# Reshaping a minibinder against a glutaredoxin family protein

The starting design is a helical minibinder of 83 residues, modelled with its first and third helices against a glutaredoxin family protein from Solirubrobacterales.

Target: MTSVVTLYGRHGCHLCEEAKTALLEICRRGARFELEEVDIEGDEQLQRTMLELIPVIDVNGRRVCELIFDMDAVLAGLDTVSA

Starting design: SPTFSYSLEELRYRRDRLESLIERLIERADAEGPGGRYRRFREKRAEFYEILANMRKALEAGRRDEAQEFLRELVRRLRKALS

Co-folded model of the target and the binder:
């Protein structure tokens, strides 16, 4: 079983960079997931749905964070896979 | 930056999501006390709620373009306060 955490962002997004750093720290502390980074700049539909909300974080396709990194929300998303 | 024209329904959804996020961040700032990382954000909360109220009025009147401009302003100010 492999969890996927998806980070939606774009170049020049400081909050997106902070979110990535926080996700990598969770991974370094033992959380098991693959990090998928999606640049929304090349996708008009993604921009339409989330440009005002990046960084957006999905865990296994479920939205857990918008704008602000929330470690508890990410960890809770990872836990729901084991249920 | 790309400019999108959101429907009234899309704008109501974004308003609700951002209002919920703002409320959660205020709760965190209150829990942290005066020296916390969200102090600057908390000091600006009247500004955020004023924009939310104006956006709500525009949405209730069906003034989509006006509501979208309030959304953009809200996001700009939130990002600045969180930087």
């Amino acid at each position: 079983m492999t969890s996927v955490v998806t980070l939606y962002g774009r170049h020049g997004c400081h909050l997106c960079e902070e979110a990535k750093t926080a996700l990598l720290e969770i991974c370094r502390r033992g959380a098991r997931f693959e990090l998928e980074e999606v640049d929304i700049e090349g996708d008009e539909q993604l921009q339409r749905t989330m440009l005002e909300l990046i960084p957006v974080i999905d865990v296994n396709g479920r939205r857990v964070c918008e704008l602000i990194f929330d470690m508890d929300a990410v960890l809770a998303g990872l836990d729901t896979v084991s249920a | 930056s790309p400019t999108f024209s959101y429907s009234l329904e899309e704008l109501r959804y974004r308003r609700d999501r951002l209002e919920s996020l703002i409320e959660r961040l205020i709760e965190r700032a209150d829990a942290e006390g005066p020296g916390g990382r969200y102090r600057r954000f908390r000091e600006k909360r009247a500004e955020f709620y004023e924009i939310l109220a104006n956006m709500r009025k525009a949405l209730e009147a069906g003034r989509r373009d006006e509501a979208q401009e309030f959304l953009r302003e809200l996001v700009r100010r939130l990002r600045k306060a969180l930087s």

The binder's opening loop and early first helix meet the target around R48 and E52. Binder leucines lie against target L53, L67 and I68, arginines pair with target E66 and D70, and binder R79 reaches the target's backbone.

All structures and outcomes here are computed predictions, not measurements. Each step makes one or more swaps in the binder and is compared with the parent, the best design so far.

## Step 1: Y49->E

Q: Binder Y49, in the second helix, has no steady target contact. If the parent acquires Y49->E, which way would predicted binding move?

A: Upward, and this variant becomes the parent. E49 makes no steady contact either. Elsewhere, binder R28 gains a hydrogen bond to the backbone of target F69 and packs against target D70, while binder L71 slips off target E52. Any benefit appears indirect.

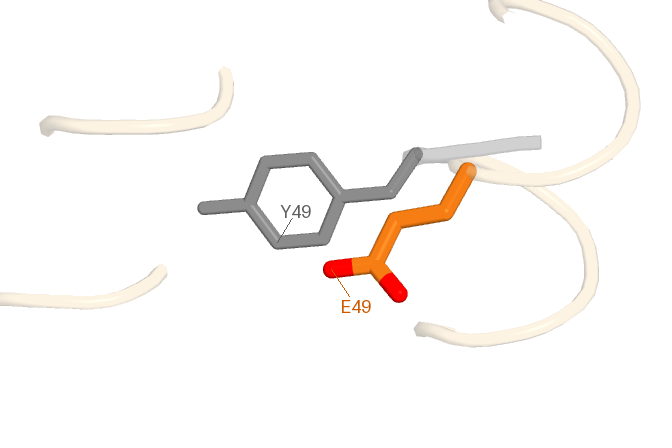
Y49->E, with the old side chain gray and the new one orange; target residues, blue in these close-ups, are too distant to appear. In every panel, a dashed line is a polar contact in that particular model; the text goes by what most predictions agree on, which may be fewer bonds.

## Step 2: R28->K + K44->R

Q: In the first helix, R28 forms a salt bridge with target D70 and bonds to the target's F69 backbone; K44, in the second, has no steady contact. Does R28->K + K44->R weaken predicted binding?

A: No, it is about unchanged, so the parent stays. K28 keeps the salt bridge without the backbone bond, R44 stays clear, and binder S5 loses its backbone bond to target R48. Retaining the charge may be enough.

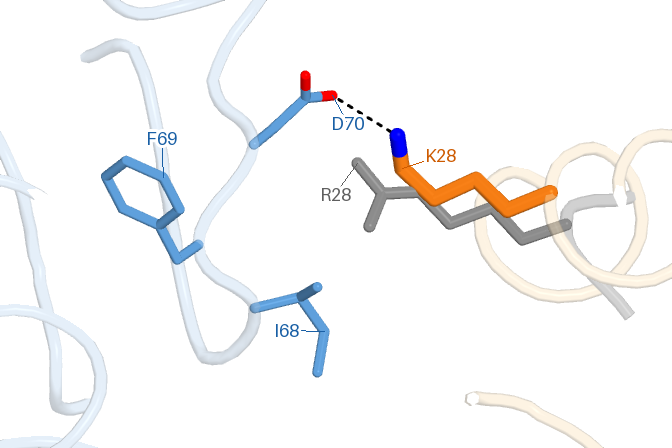
R28->K beside target I68, F69 and D70.

## Step 3: R37->D

Q: R37, in a binder loop, only grazes target E18. Is the R37->D variant predicted to bind more tightly than the parent?

A: No, far less tightly, and it is set aside. D37 has no steady contact, and binder S5 loses its bond to target R48. Placing a negative charge near a glutamate may cause repulsion, which acts even without close contact.

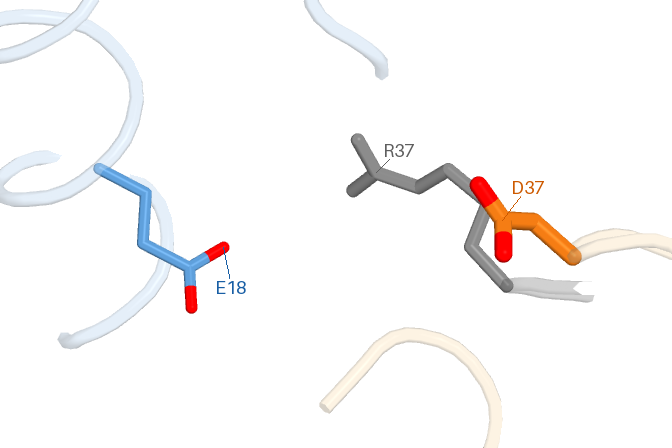
R37->D near target E18.

## Step 4: L71->V

Q: L71, in the third helix, just brushes target E52. With L71->V, where would predicted binding go?

A: Probably nowhere, and the parent is retained. The shorter valine has no steady target contact, suggesting that this marginal touch contributes little.

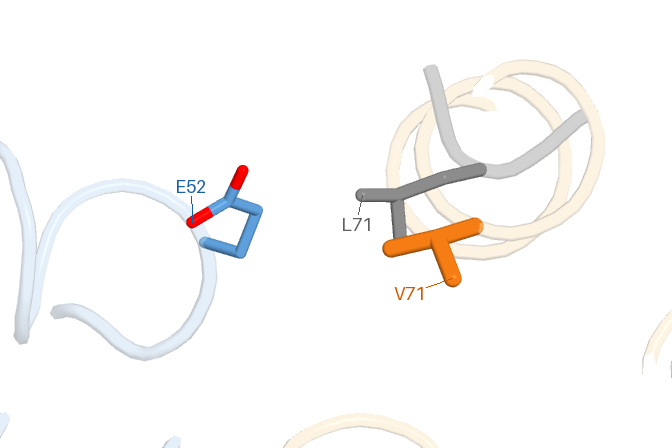
L71->V near target E52.

## Step 5: L25->E

Q: L25, in the first helix, rests against target I68. Does L25->E make this a weaker binder in the model?

A: Yes, far weaker, and the swap is dropped. No reliable bound arrangement emerges. A carboxylate pressed against isoleucine would shed water without finding a polar partner, a likely reason for the loss.

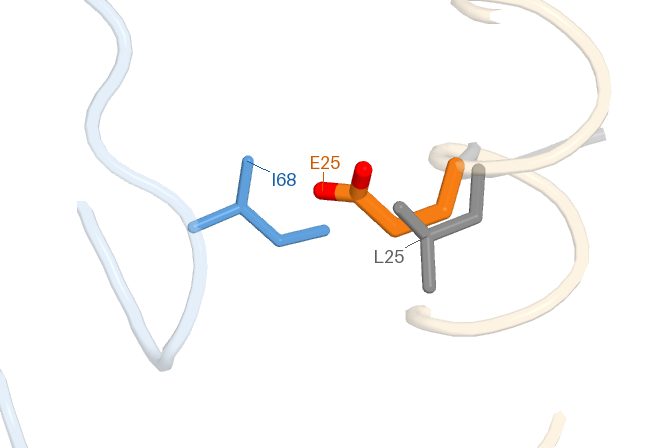
L25->E overlaid on the parent's pose, beside target I68.

## Step 6: L78->D

Q: L78, in the third helix, lay against target L67 at the start but has no steady contact in the parent. Is the L78->D variant expected to bind more tightly?

A: No, much less tightly, so the parent stands. The model cannot place this variant with confidence. Aspartate suits helices poorly and would bring charge into nonpolar surroundings, so the binder's own fold may suffer.

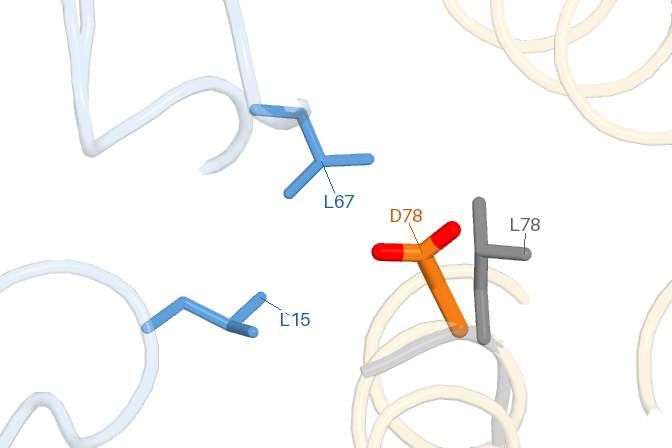
L78->D overlaid on the parent's pose, near target L15 and L67.

## Step 7: F4->A

Q: F4, in the opening loop, lies across target E44, Q47 and R48. If it becomes alanine, which way would predicted binding move?

A: Downward, and F4 stays. A4 makes no steady contact, and binder R28 loses its bond to target F69. A methyl group is probably too small to cover the nonpolar stems of these long polar side chains.

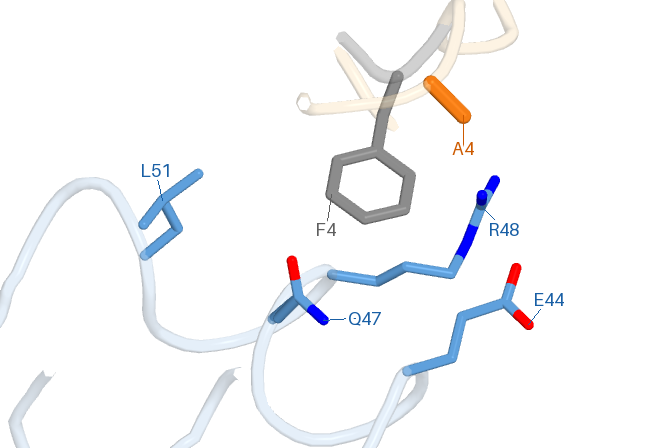
F4->A beside target E44, Q47, R48 and L51.

## Step 8: S1->D + L21->F

Q: S1, at the binder's tip, skims target R10, and L21, in the first helix, sits against target L67. Does S1->D + L21->F weaken predicted binding?

A: Yes, greatly, and neither swap is kept. The modelled complex is too uncertain to read contacts from. A rigid ring at 21 might crowd the nonpolar patch, but its effect cannot be separated from that of D1.

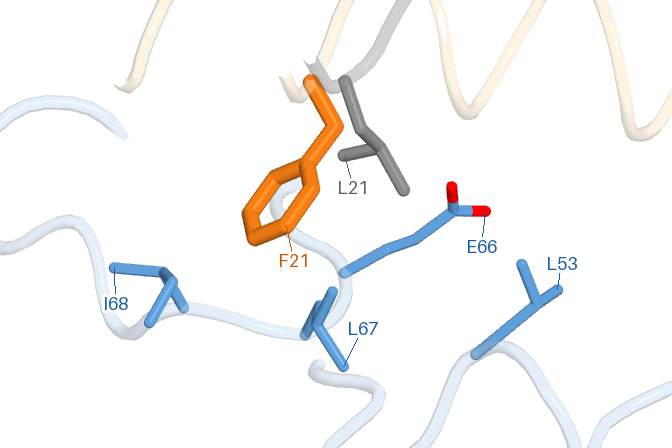
L21->F among target L53, E66, L67 and I68.

## Step 9: L82->A

Q: L82, late in the third helix, touches target L15 and L67. Is the L82->A variant predicted to bind more tightly?

A: No, about as tightly, and the parent continues. A82 still touches both leucines. Binder F41 gains contact with target I68, while binder R28 loses its F69 bond and its packing on target D70. Bulk seems optional here.

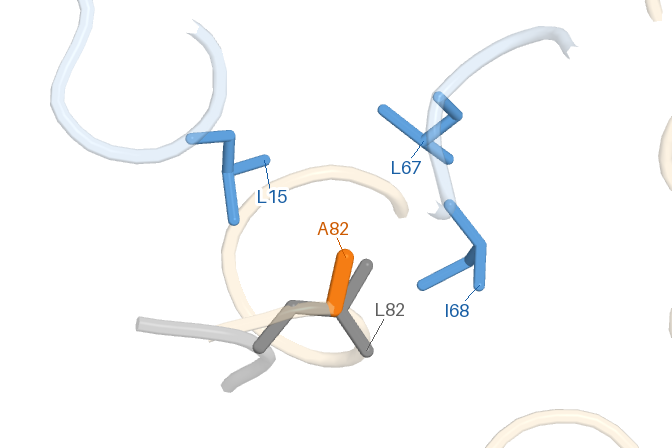
L82->A beside target L15, L67 and I68.

## Step 10: R79->K

Q: R79, in the third helix, hydrogen-bonds to the backbone of target L51, E52 and I54 and leans on target I54 and L67. Where would R79->K take predicted binding?

A: Downward, so arginine stays. K79 lies against target L15 and L67, with none of those bonds. Arginine's broad guanidinium group can reach several backbone carbonyls at once, which charge alone apparently cannot replace.

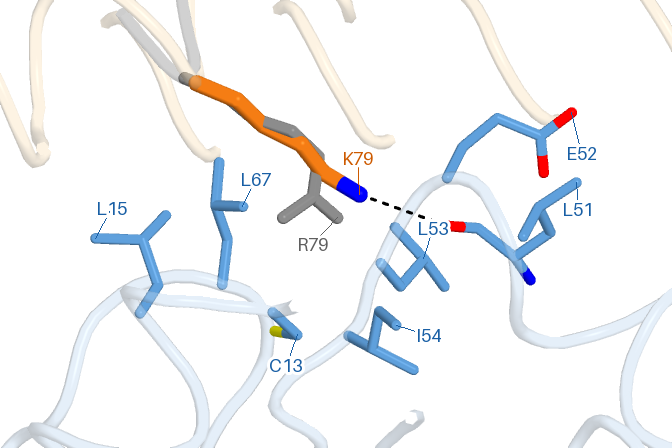
R79->K among target C13, L15, L51, E52, L53, I54 and L67.

## Step 11: F4->W + R17->Y

Q: F4 covers target E44, Q47 and R48, while R17, in the first helix, forms a salt bridge with target E66. Does F4->W + R17->Y weaken binding in the model?

A: Yes, by a wide margin, and the pair is discarded. No dependable pose is found. Tyrosine cannot form the salt bridge and tryptophan may be too large; either could be responsible.

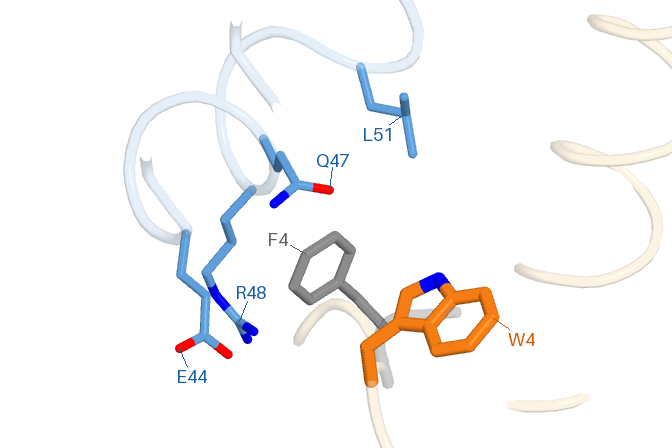
F4->W overlaid on the parent's pose, beside target E44, Q47, R48 and L51.

## Step 12: R17->Y + S83->K

Q: R17 pairs with target E66, and S83, the binder's end residue, grazes target L15. Is the R17->Y + S83->K variant expected to bind more tightly?

A: No, far less tightly, leaving the parent in place. Again the pose is uncertain. Sharing R17->Y with step 11 makes loss of the salt bridge the leading suspect, although neither step isolates it.

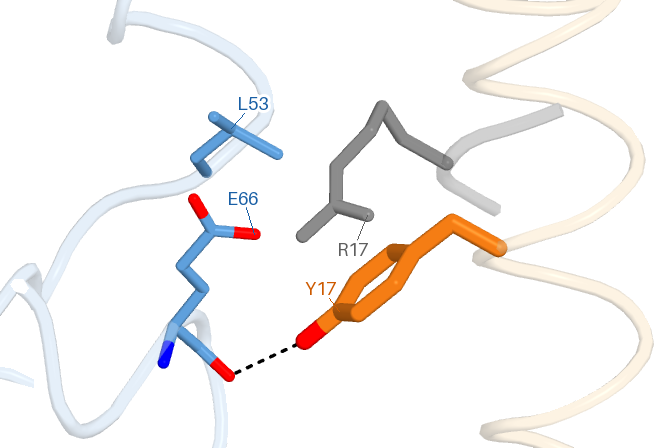
R17->Y beside target L53 and E66.

## Step 13: R14->K

Q: R14, in the first helix, bonds to the backbone of target R48 and forms a salt bridge with target E52. With R14->K, which way would predicted binding move?

A: Sharply upward, making this the new parent. K14 keeps both interactions, adds a bond to the backbone of target T49 and packs against E52. Binder R17 now touches target L53, and binder L71 returns to E52. Lysine's compact tip probably fits this cluster of oxygens better, letting its neighbours settle closer.

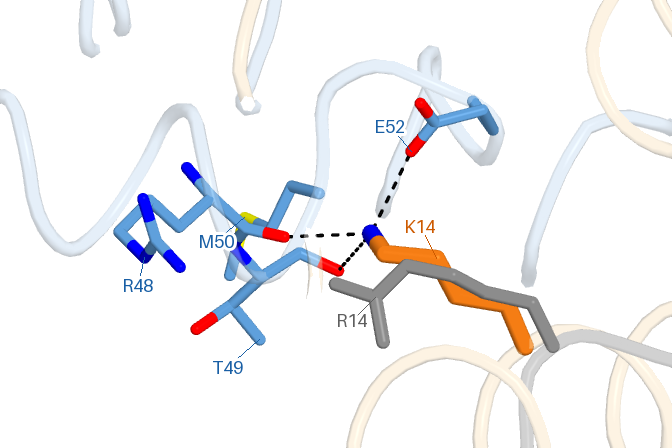
R14->K among target R48, T49, M50 and E52.

## Step 14: F4->L

Q: In this parent, F4 touches target L51 as well as E44, Q47 and R48. Does F4->L weaken predicted binding?

A: No, it stays about level, and the parent is kept. L4 gives up L51 but covers the rest. Taken with step 7, this suggests that nonpolar bulk matters more than an aromatic ring.

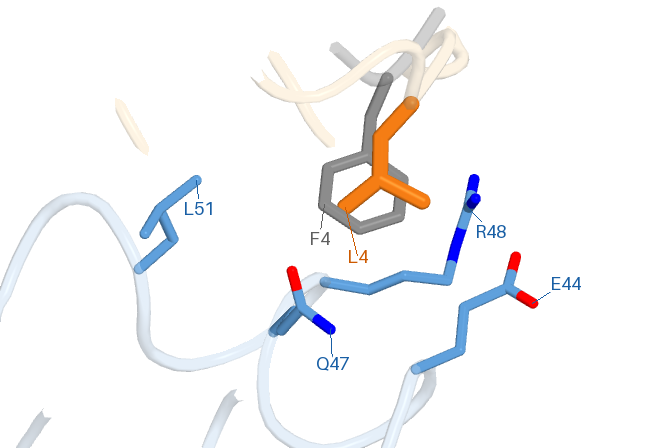
F4->L beside target E44, Q47, R48 and L51.

## Step 15: R28->K

Q: R28 packs and pairs with target D70 and bonds to the backbone of target F69. Is the variant with R28->K alone predicted to bind more tightly?

A: No, about equally, so R28 remains. K28 keeps only the salt bridge. As in step 2, either positive side chain seems adequate.

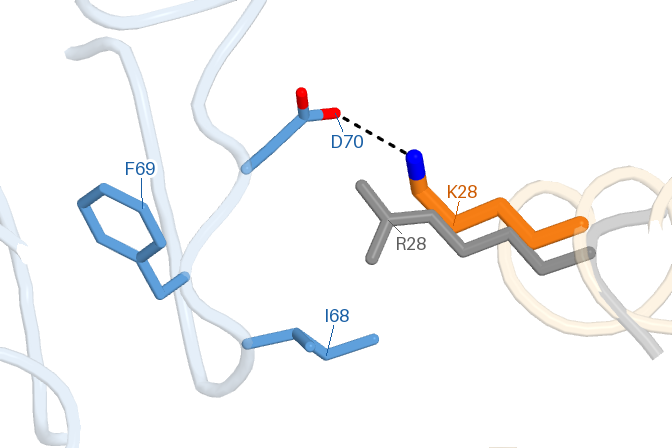
R28->K next to target I68, F69 and D70.

## Step 16: F4->L + S83->Q

Q: F4 spans target E44, Q47, R48 and L51, and S83 now brushes target H14. Where would F4->L + S83->Q take predicted binding?

A: Probably nowhere, and neither is carried forward. L4 again releases L51, Q83 settles against H14, and binder R79 loses its bond to target L51. Since F4->L alone is neutral, glutamine seems to add little overall.

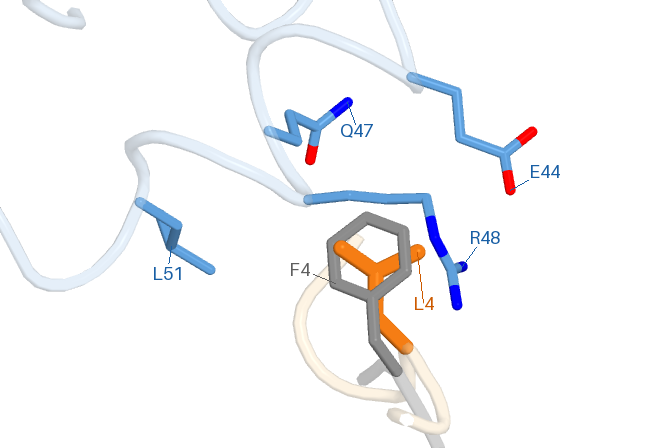
F4->L against target E44, Q47, R48 and L51.

## Step 17: S5->R + L21->I

Q: S5, in the opening loop, bonds through its backbone to target R48, and L21 lies against target E66 and L67. Does S5->R + L21->I weaken predicted binding?

A: No, it strengthens it, and both swaps are kept. R5 preserves the backbone bond, while I21 adds contact with target I68. Isoleucine's branching may suit this patch, but neither swap is tested alone, so the credit cannot be assigned.

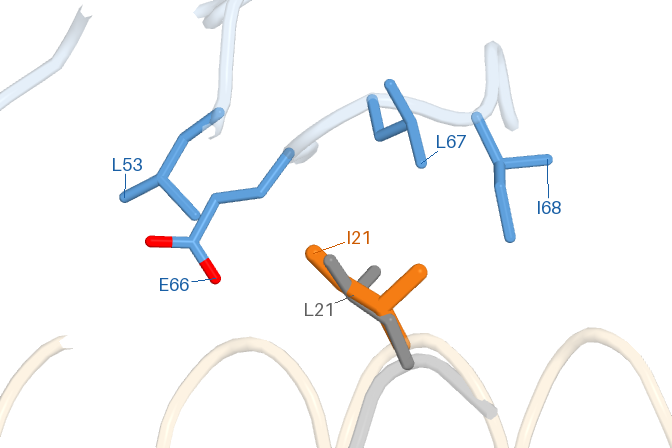
L21->I among target L53, E66, L67 and I68.

## The resulting design

The best design overall carries S5->R + R14->K + L21->I + Y49->E. It is predicted to bind far better than the start, with a confidently modelled interface.

Final design: SPTFRYSLEELRYKRDRLESIIERLIERADAEGPGGRYRRFREKRAEFEEILANMRKALEAGRRDEAQEFLRELVRRLRKALS

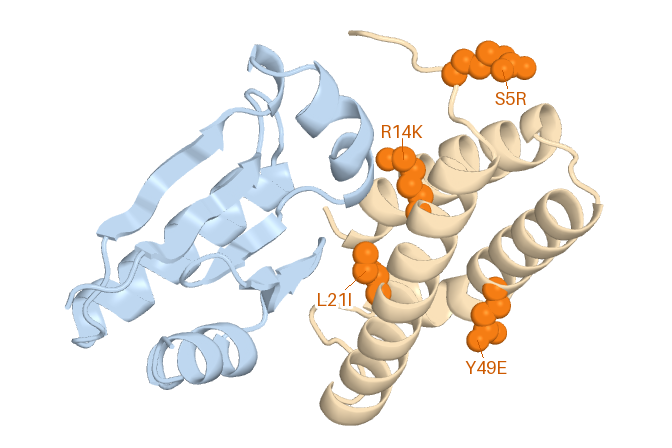
The final complex, with the target pale blue, the binder pale orange and side chains that differ from the start as orange spheres.

## What this target wants

The predictions favor positive side chains facing the target's acidic residues and backbone oxygens. Binder position 14 prefers lysine, reaching target E52 and the R48 and T49 backbone. Position 79 prefers arginine, for the backbone of target L51, E52 and I54. Either serves at 28, opposite target D70, and R17 appears worth keeping opposite target E66. Binder Y6 and E10 also hold target E52 and R48, though neither is varied.

They also favor nonpolar cover: isoleucine or leucine at binder 21 and leucine at 25 over the target's L67 and I68 patch, leucine at 78, and phenylalanine or leucine at 4. Positions 71 and 82 tolerate smaller residues, and glutamate at 49 seems to help indirectly.

The models argue against acidic residues at binder 25, 37 and 78, alanine at 4 and lysine at 79. Tyrosine at 17, phenylalanine at 21 and tryptophan at 4 also warrant caution, though each appears only alongside another swap.